Client: Which surface of the target does the binder cover?

Consultant: In the models, a patch of helix and adjoining loops, mixing hydrophobic and charged side chains, on a bacterial HNH nuclease domain-containing protein. All structures and binding outcomes here are computed predictions, with no measured affinities behind them.

Client: The target sequence is: MKLIGKPRIKLEDILKKDNYFQSFKLKKRLFAANLKPRHCEECGWKKVSEDGRTPLELDHINGDSADNRLENLRVLCPNCHSLKPTHRGRNIKKKK

The starting nanobody is: QVQLVESGGGLVQAGDSLRLSCAASGRTFSTSAMGWFRQALGKEREFVAVITGSDGSTYYTDSVKGRFTISRDNAKNTVYLQMNSLKPEDTAVYYCARNDKTKGGSAYRADFYTYWGQGTQVTVSS

Here is the predicted structure of the unmutated complex.
């Protein structure tokens, strides 16, 4: 029986150097897999929005958004994230 | 009570294979992230591999990729580390680790894990 539709990409295939993946989706996968905490790793902030979302952001420690190795990832609140010198948007492919 | 018991260590020659086992007790094994760490003499404990409870995804430190495979058998509450093409630099005490979801940090870090086994010695001679 042939499977119809796209196969789900396993998290292990995403958690690699030189591999672009949308950070918002990667963050959700990491939380679901219990591989990252649901709070800011720097200040402990864990507030939720009024609609129940957790506005935590995935940060690439070395500033390279294609380096999705687990050791290069951390979860930050917007406040701590905006203060990092390597802070960049999700569309950072050398253009604004 | 959560207990982790490693087995399968020993003395082998370079190029050999070994399979380590970690028998876990307690509920929620199938949903826990399980990891392997190692500590060589005179060095800090380092991350080797982790397997998720969610989709069975695995992540490895670079020095073991392609040679080591972590797997789990939820029916036996056991996690395995298959170690192929062993090198003398793989010599270490290997520890099994399990998180309890109350720890902060990241799964590649030792402080993520609450429960640890006693360790099993792996020695690879040339």

Numbering runs sequentially along each chain, without an antibody scheme, and each variant is compared with the incumbent, the best design so far. In which direction does the binder edit S106G move binding?

Consultant: Predicted binding improves greatly, making this the incumbent. The starting design cannot be placed reliably on the target, whereas this one can, with CDR3's Gly106 just brushing target Leu35, Lys36 and Pro37. So little contact suggests that glycine helps by letting the loop adopt a suitable shape.

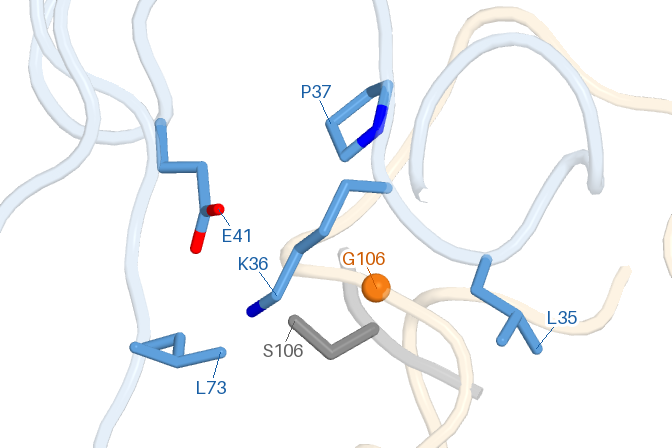
S106G near target Leu35, Lys36 and Pro37, with the old side chain gray, the new residue orange and target residues blue. Dashes in these pictures mark polar contacts in a single prediction; the text follows the consensus of the predictions, so the two can differ.

Client: Would T58N hurt how the binder sticks?

Consultant: No real effect is predicted, so Thr58 stays. This CDR2 threonine hydrogen-bonds to target Glu12 through backbone and side chain, while asparagine only grazes it. Some binder packing against target Ala33 and Leu35 also disappears. The contacts don't explain why these losses cost so little.

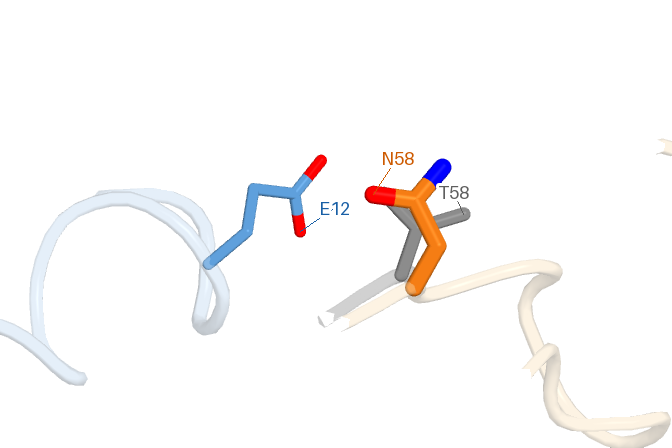
T58N beside target Glu12.

Client: If the binder carried A107I, would binding get stronger?

Consultant: No, it is predicted to weaken sharply. Ala107 in CDR3 rests against target Leu35, and their backbones share a hydrogen bond. With isoleucine, no reliable pose emerges. A bulky, branched side chain probably prevents the backbones from approaching so closely.

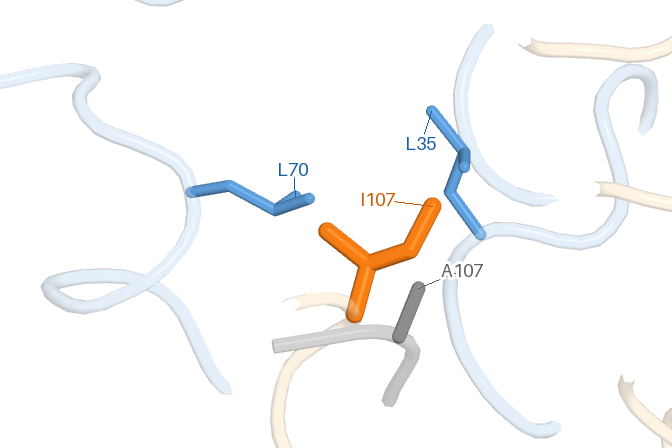
A107I with target Leu35 and Leu70.

Client: How do you rate T52F?

Consultant: Very harmful, most likely. Thr52 in CDR2 sits against target Ala33 and Leu35, and phenylalanine leaves the binder without a dependable placement. That surface is hydrophobic, but it seems to lack room for a ring.

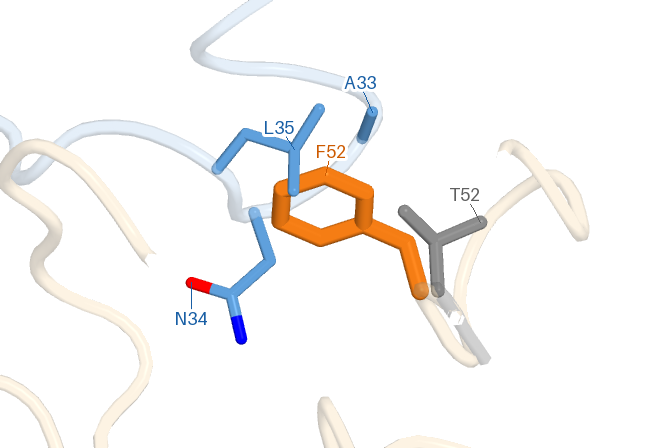
T52F laid onto the earlier design's pose, near target Ala33, Asn34 and Leu35.

Client: Up, down or flat after S57R, G106T and Y108F together?

Consultant: Far down, in the prediction. Beforehand, Ser57 in CDR2 lightly touches target Leu11 and Glu12, Gly106 skims the Leu35 to Pro37 stretch, and Tyr108 in CDR3 lies against target Leu70 and Glu71. Afterwards the pose is uncertain. Losing the flexible glycine is a plausible cause, but the edits cannot be separated.

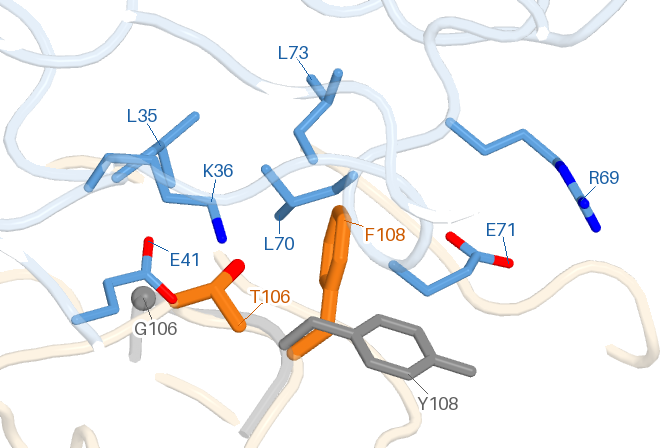
G106T and Y108F laid onto the earlier design's pose, with target Leu35, Lys36, Leu70 and Glu71.

Client: Which way does binding go with T102N?

Consultant: It improves in the model, and this becomes the incumbent. Thr102 in CDR3 has no consistent partner. Asn102 settles against target Pro37 and Arg38 and hydrogen-bonds to the Arg38 backbone. Its amide reaches farther than threonine's hydroxyl, which may let it catch this loop.

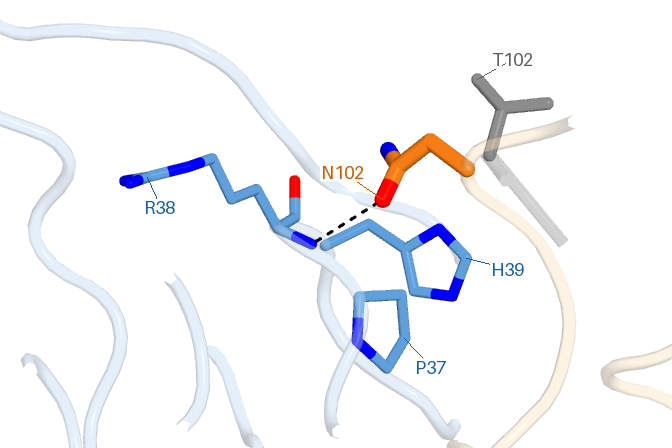
T102N with target Pro37, Arg38 and His39.

Client: Would Y108D hurt?

Consultant: Yes, it's predicted to. Aspartate keeps tyrosine's contact with target Leu70 and Glu71 and adds a salt bridge to Lys36, while binder Tyr59 and Thr61 gain contacts with Glu71. However, binder Asn99 loses its hydrogen bond to target Asn34, and Asn102 leaves Pro37. A negative charge between a leucine and a glutamate may cost more than the salt bridge repays.

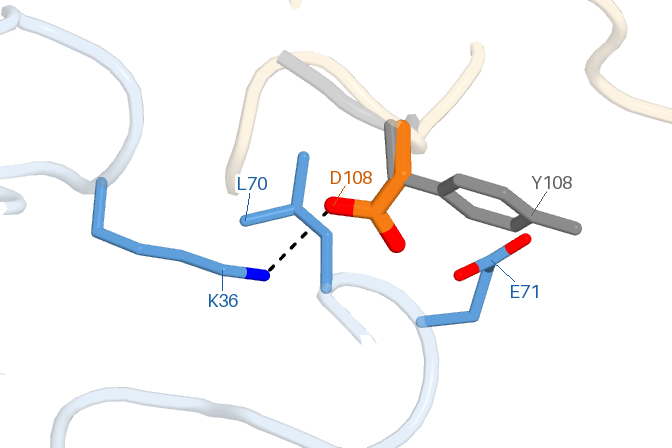
Y108D with target Lys36, Leu70 and Glu71.

Client: Would A33G on the binder strengthen binding?

Consultant: No, it is expected to weaken greatly. The binder's Ala33, in CDR1, only brushes target Asn34, yet glycine leaves no trustworthy pose. That slight contact hardly explains it; the methyl group may help hold the binder's own shape.

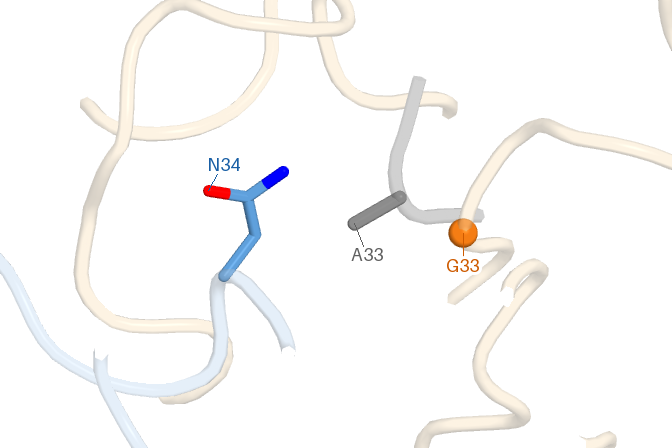
Binder edit A33G beside target Asn34.

Client: What is your rating of T52G, G53T and Y108I together?

Consultant: Beneficial, most likely, and all three enter the incumbent. Gly52 retains only light contact with target Ala33 and Leu35. Position 53 in CDR2, previously without a steady partner, now hydrogen-bonds through its threonine side chain to the backbone of target Ala32 and Ala33, and through its own backbone to that of Ala33. Ile108 covers target Leu70 and Glu71 as tyrosine does, and binder Ala33 closes against target Asn34. Shrinking position 52 may let Thr53 reach the helix end, though no single edit can take the credit.

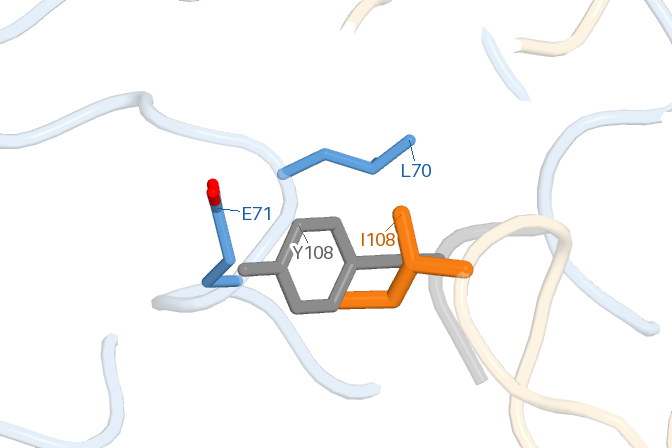
Y108I with target Leu70 and Glu71.

Client: Up, down or flat for S32P?

Consultant: Flat, by prediction, so Ser32 remains. This CDR1 serine just grazes target Asn34, and proline makes no lasting contact. There seems to be little here to lose.

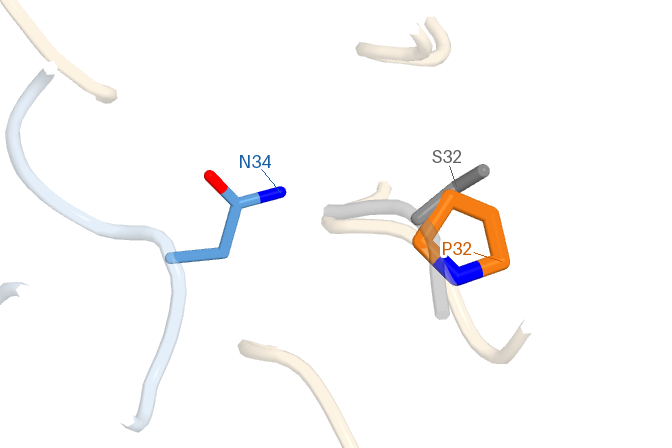
S32P near target Asn34.

Client: What direction does binding take with N102L?

Consultant: Predicted binding deteriorates. Leucine still leans on target Arg38 and adds contact with Asn34, but its side chain cannot hydrogen-bond to the Arg38 backbone. Binder Asn99 and Phe112 lose their hold on target Asn34, and Gly105 loses its bond to Lys36. With threonine also inferior, the position appears to need a polar group with asparagine's reach.

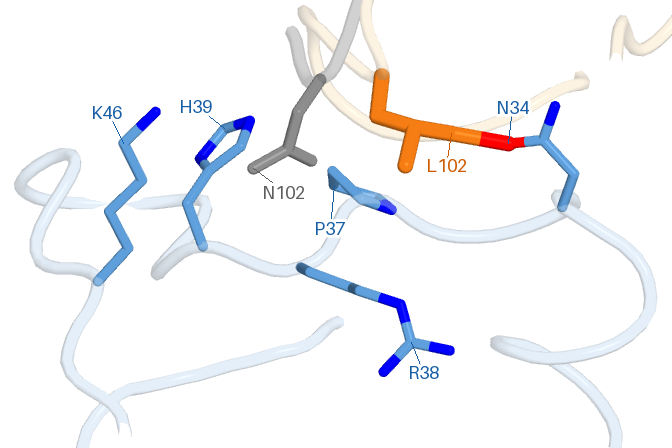
N102L with target Asn34, Pro37, Arg38 and His39.

Client: Would S54T do any harm?

Consultant: Probably no real effect, and the incumbent keeps Ser54. Threonine turns this CDR2 residue's faint contact with target Ala32 and Ala33 into closer packing, presumably through its extra methyl, but without a predicted benefit.

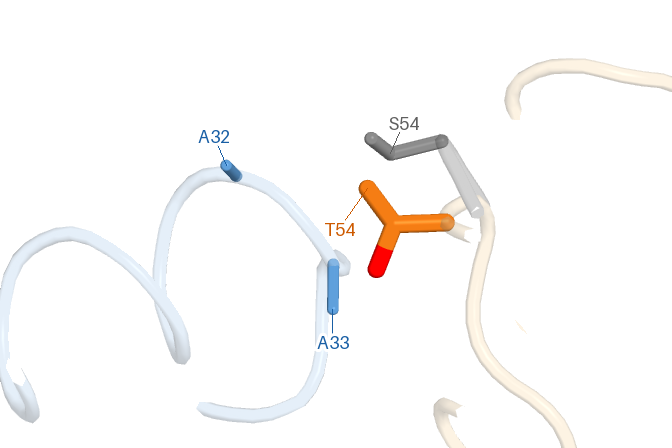
S54T with target Ala32 and Ala33.

Client: With T53Y, D55Q and A107F, would binding get stronger?

Consultant: No, the model has it much weaker, with no settled pose. The incumbent's Thr53 bonds to the target helix end, Asp55 in CDR2 forms a salt bridge with target Arg29, and Ala107 hugs target Leu35. The variant removes that charge and puts rings at two close approaches. Any of these could be responsible.

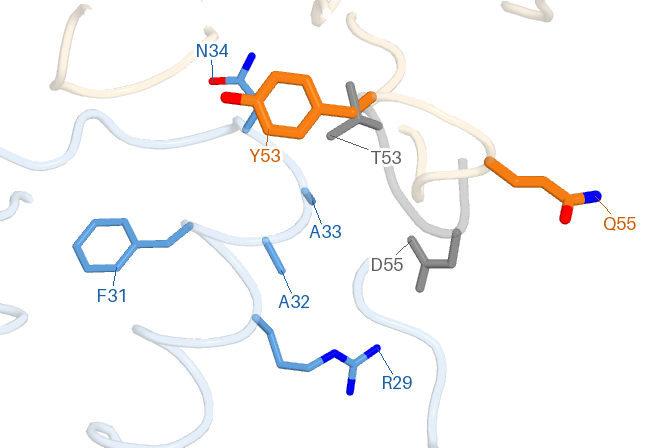
T53Y and D55Q laid onto the earlier design's pose, with target Arg29, Ala32 and Ala33.

Client: How would you rate T31V, G105A and I108V combined?

Consultant: Harmful, most likely. In CDR1, Thr31's backbone hydrogen bond to target Asn34 fades to a light touch with valine. In CDR3, Ala105 keeps glycine's backbone bond to target Lys36 and adds contact with Glu41, while Val108 still meets Leu70 and Glu71. Binder Phe112 also leaves Asn34. A looser grip on Asn34 may explain the decline, but which edit causes it is unclear.

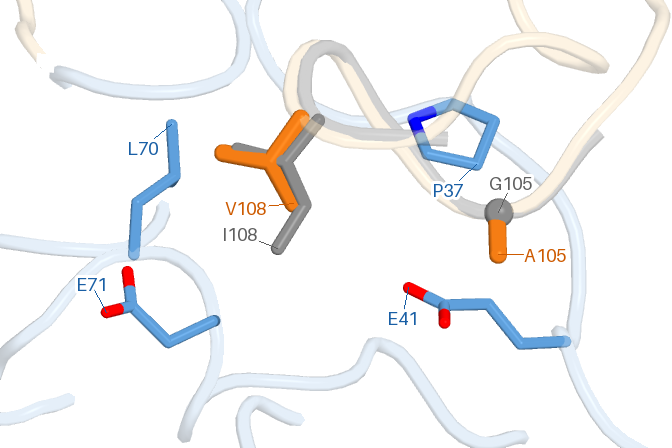
G105A and I108V with target Pro37, Glu41, Leu70 and Glu71.

Client: Up, down or flat with G106R?

Consultant: Down, as modelled. Where glycine skims target Leu35 to Pro37, arginine reaches target Ile61 and hydrogen-bonds to the Glu71 backbone. Binder Thr53 gains contacts with target Asn34, and Asn102 bonds to His39. In exchange, binder Ala33 and Asn99 let go of Asn34, and Asn102 loses its Arg38 bond. A long side chain can evidently fit, but seems to shift the loop from the arrangement glycine allows.

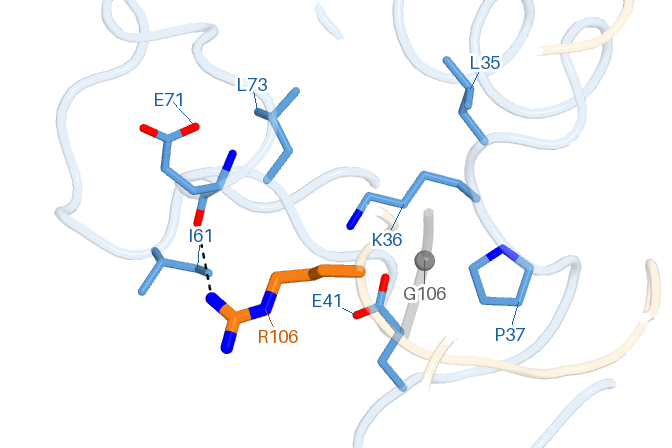
G106R with target Leu35, Lys36, Pro37, Ile61 and Glu71.

Client: Which way do N99T, G105T and F112R, all in CDR3, move binding?

Consultant: Predicted binding deteriorates severely. Thr99 lacks asparagine's hydrogen bond to target Asn34. Thr105 trades the backbone bond to target Lys36 for contact with Pro37. Arg112 merely grazes target Glu41, whereas phenylalanine covers Asn34 and Leu35. Binder Ala33 also leaves Asn34, and Asn102 leaves Arg38. The damage is widespread and cannot be pinned on one edit.

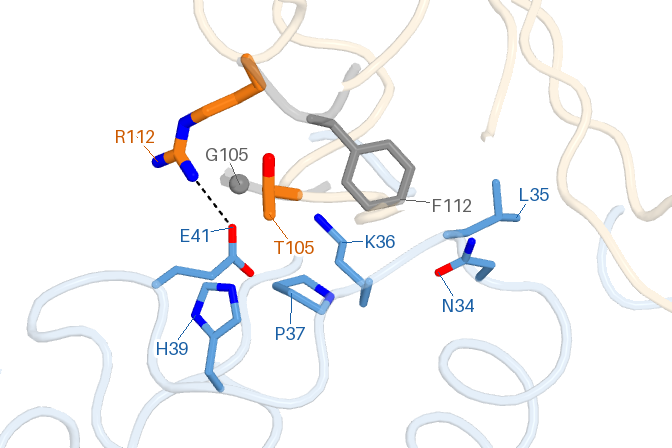
G105T and F112R with target Asn34, Leu35, Lys36, Pro37 and Glu41.

Client: Would G52L, I108L and F112R together hurt?

Consultant: Yes, badly, according to the prediction, and no convincing pose remains. In the incumbent, Gly52 lies lightly by target Ala33 and Leu35, Ile108 meets Leu70 and Glu71, and Phe112 covers Asn34 and Leu35. Crowding at 52 would echo T52F, and a charge at 112 would suit Leu35 poorly, but neither is isolated here.

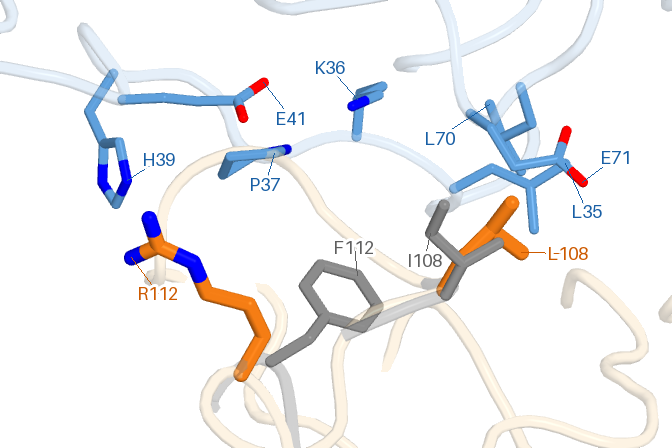
F112R and I108L laid onto the earlier design's pose, with target Leu35, Glu41, Leu70 and Glu71.

Client: If the binder carried G104A, would it bind more strongly?

Consultant: No, it is expected to bind far more weakly. Gly104 in CDR3 makes a backbone hydrogen bond to target His39, which alanine scarcely touches. Binder Asn102 also loses target Arg38, and Gly105 loses its bond to Lys36. Such losses from one methyl suggest a turn that depends on glycine's backbone freedom.

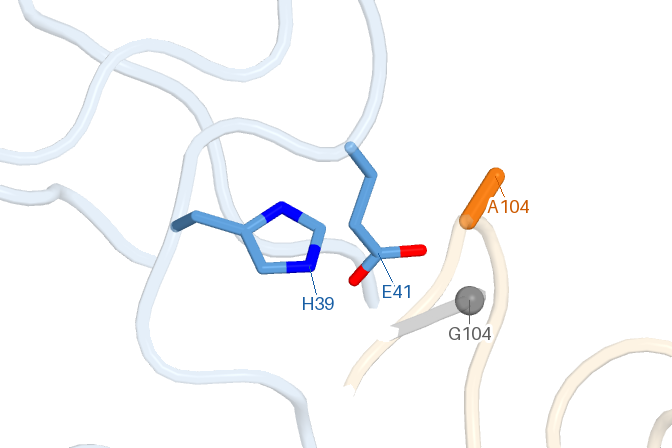
G104A with target His39 and Glu41.

Client: Which design is best overall?

Consultant: The incumbent carrying T52G, G53T, T102N, S106G and Y108I. It is predicted to bind far better than the start, with moderate confidence in the modelled interface.

Its sequence is: QVQLVESGGGLVQAGDSLRLSCAASGRTFSTSAMGWFRQALGKEREFVAVIGTSDGSTYYTDSVKGRFTISRDNAKNTVYLQMNSLKPEDTAVYYCARNDKNKGGGAIRADFYTYWGQGTQVTVSS

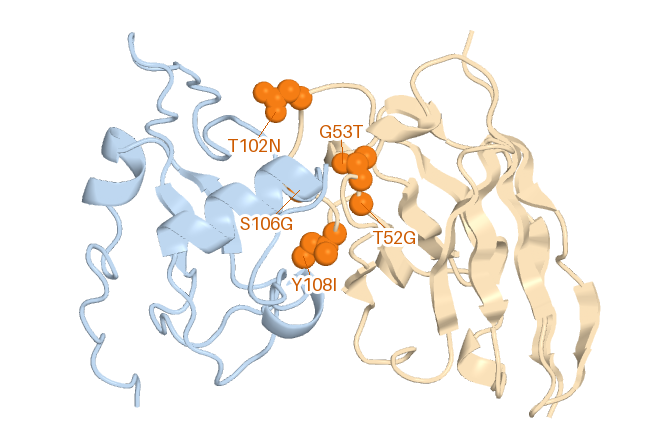
The whole final complex, target pale blue and binder pale orange, with side chains that differ from the start as orange spheres.

Client: So what does this target want from a binder?

Consultant: The predictions favor a CDR3 that follows the target's Asn34 to His39 loop closely, largely through backbone hydrogen bonds. That means glycine at binder positions 104 and 106, a small alanine at 107 against target Leu35, and asparagine at 102 for the Arg38 backbone. Binder Ala33 is worth keeping too. Asn99, Gly105 and Phe112 also hold that loop, though they are changed only in combinations.

In CDR2, the favored pairing is a small residue at 52 with threonine at 53, bonding to the backbone of target Ala32 and Ala33. Binder Asp55 pairs with target Arg29, while Tyr59 and a hydrophobic residue at 108 cover target Leu70 and Glu71. Binder positions 32, 54 and 58 tolerate the substitutions tried.

The predictions argue against bulk at 52 or 107, aspartate at 108, replacing the glycines at 104 and 106, and gaining a new contact at the expense of the hydrogen bonds along the target loop.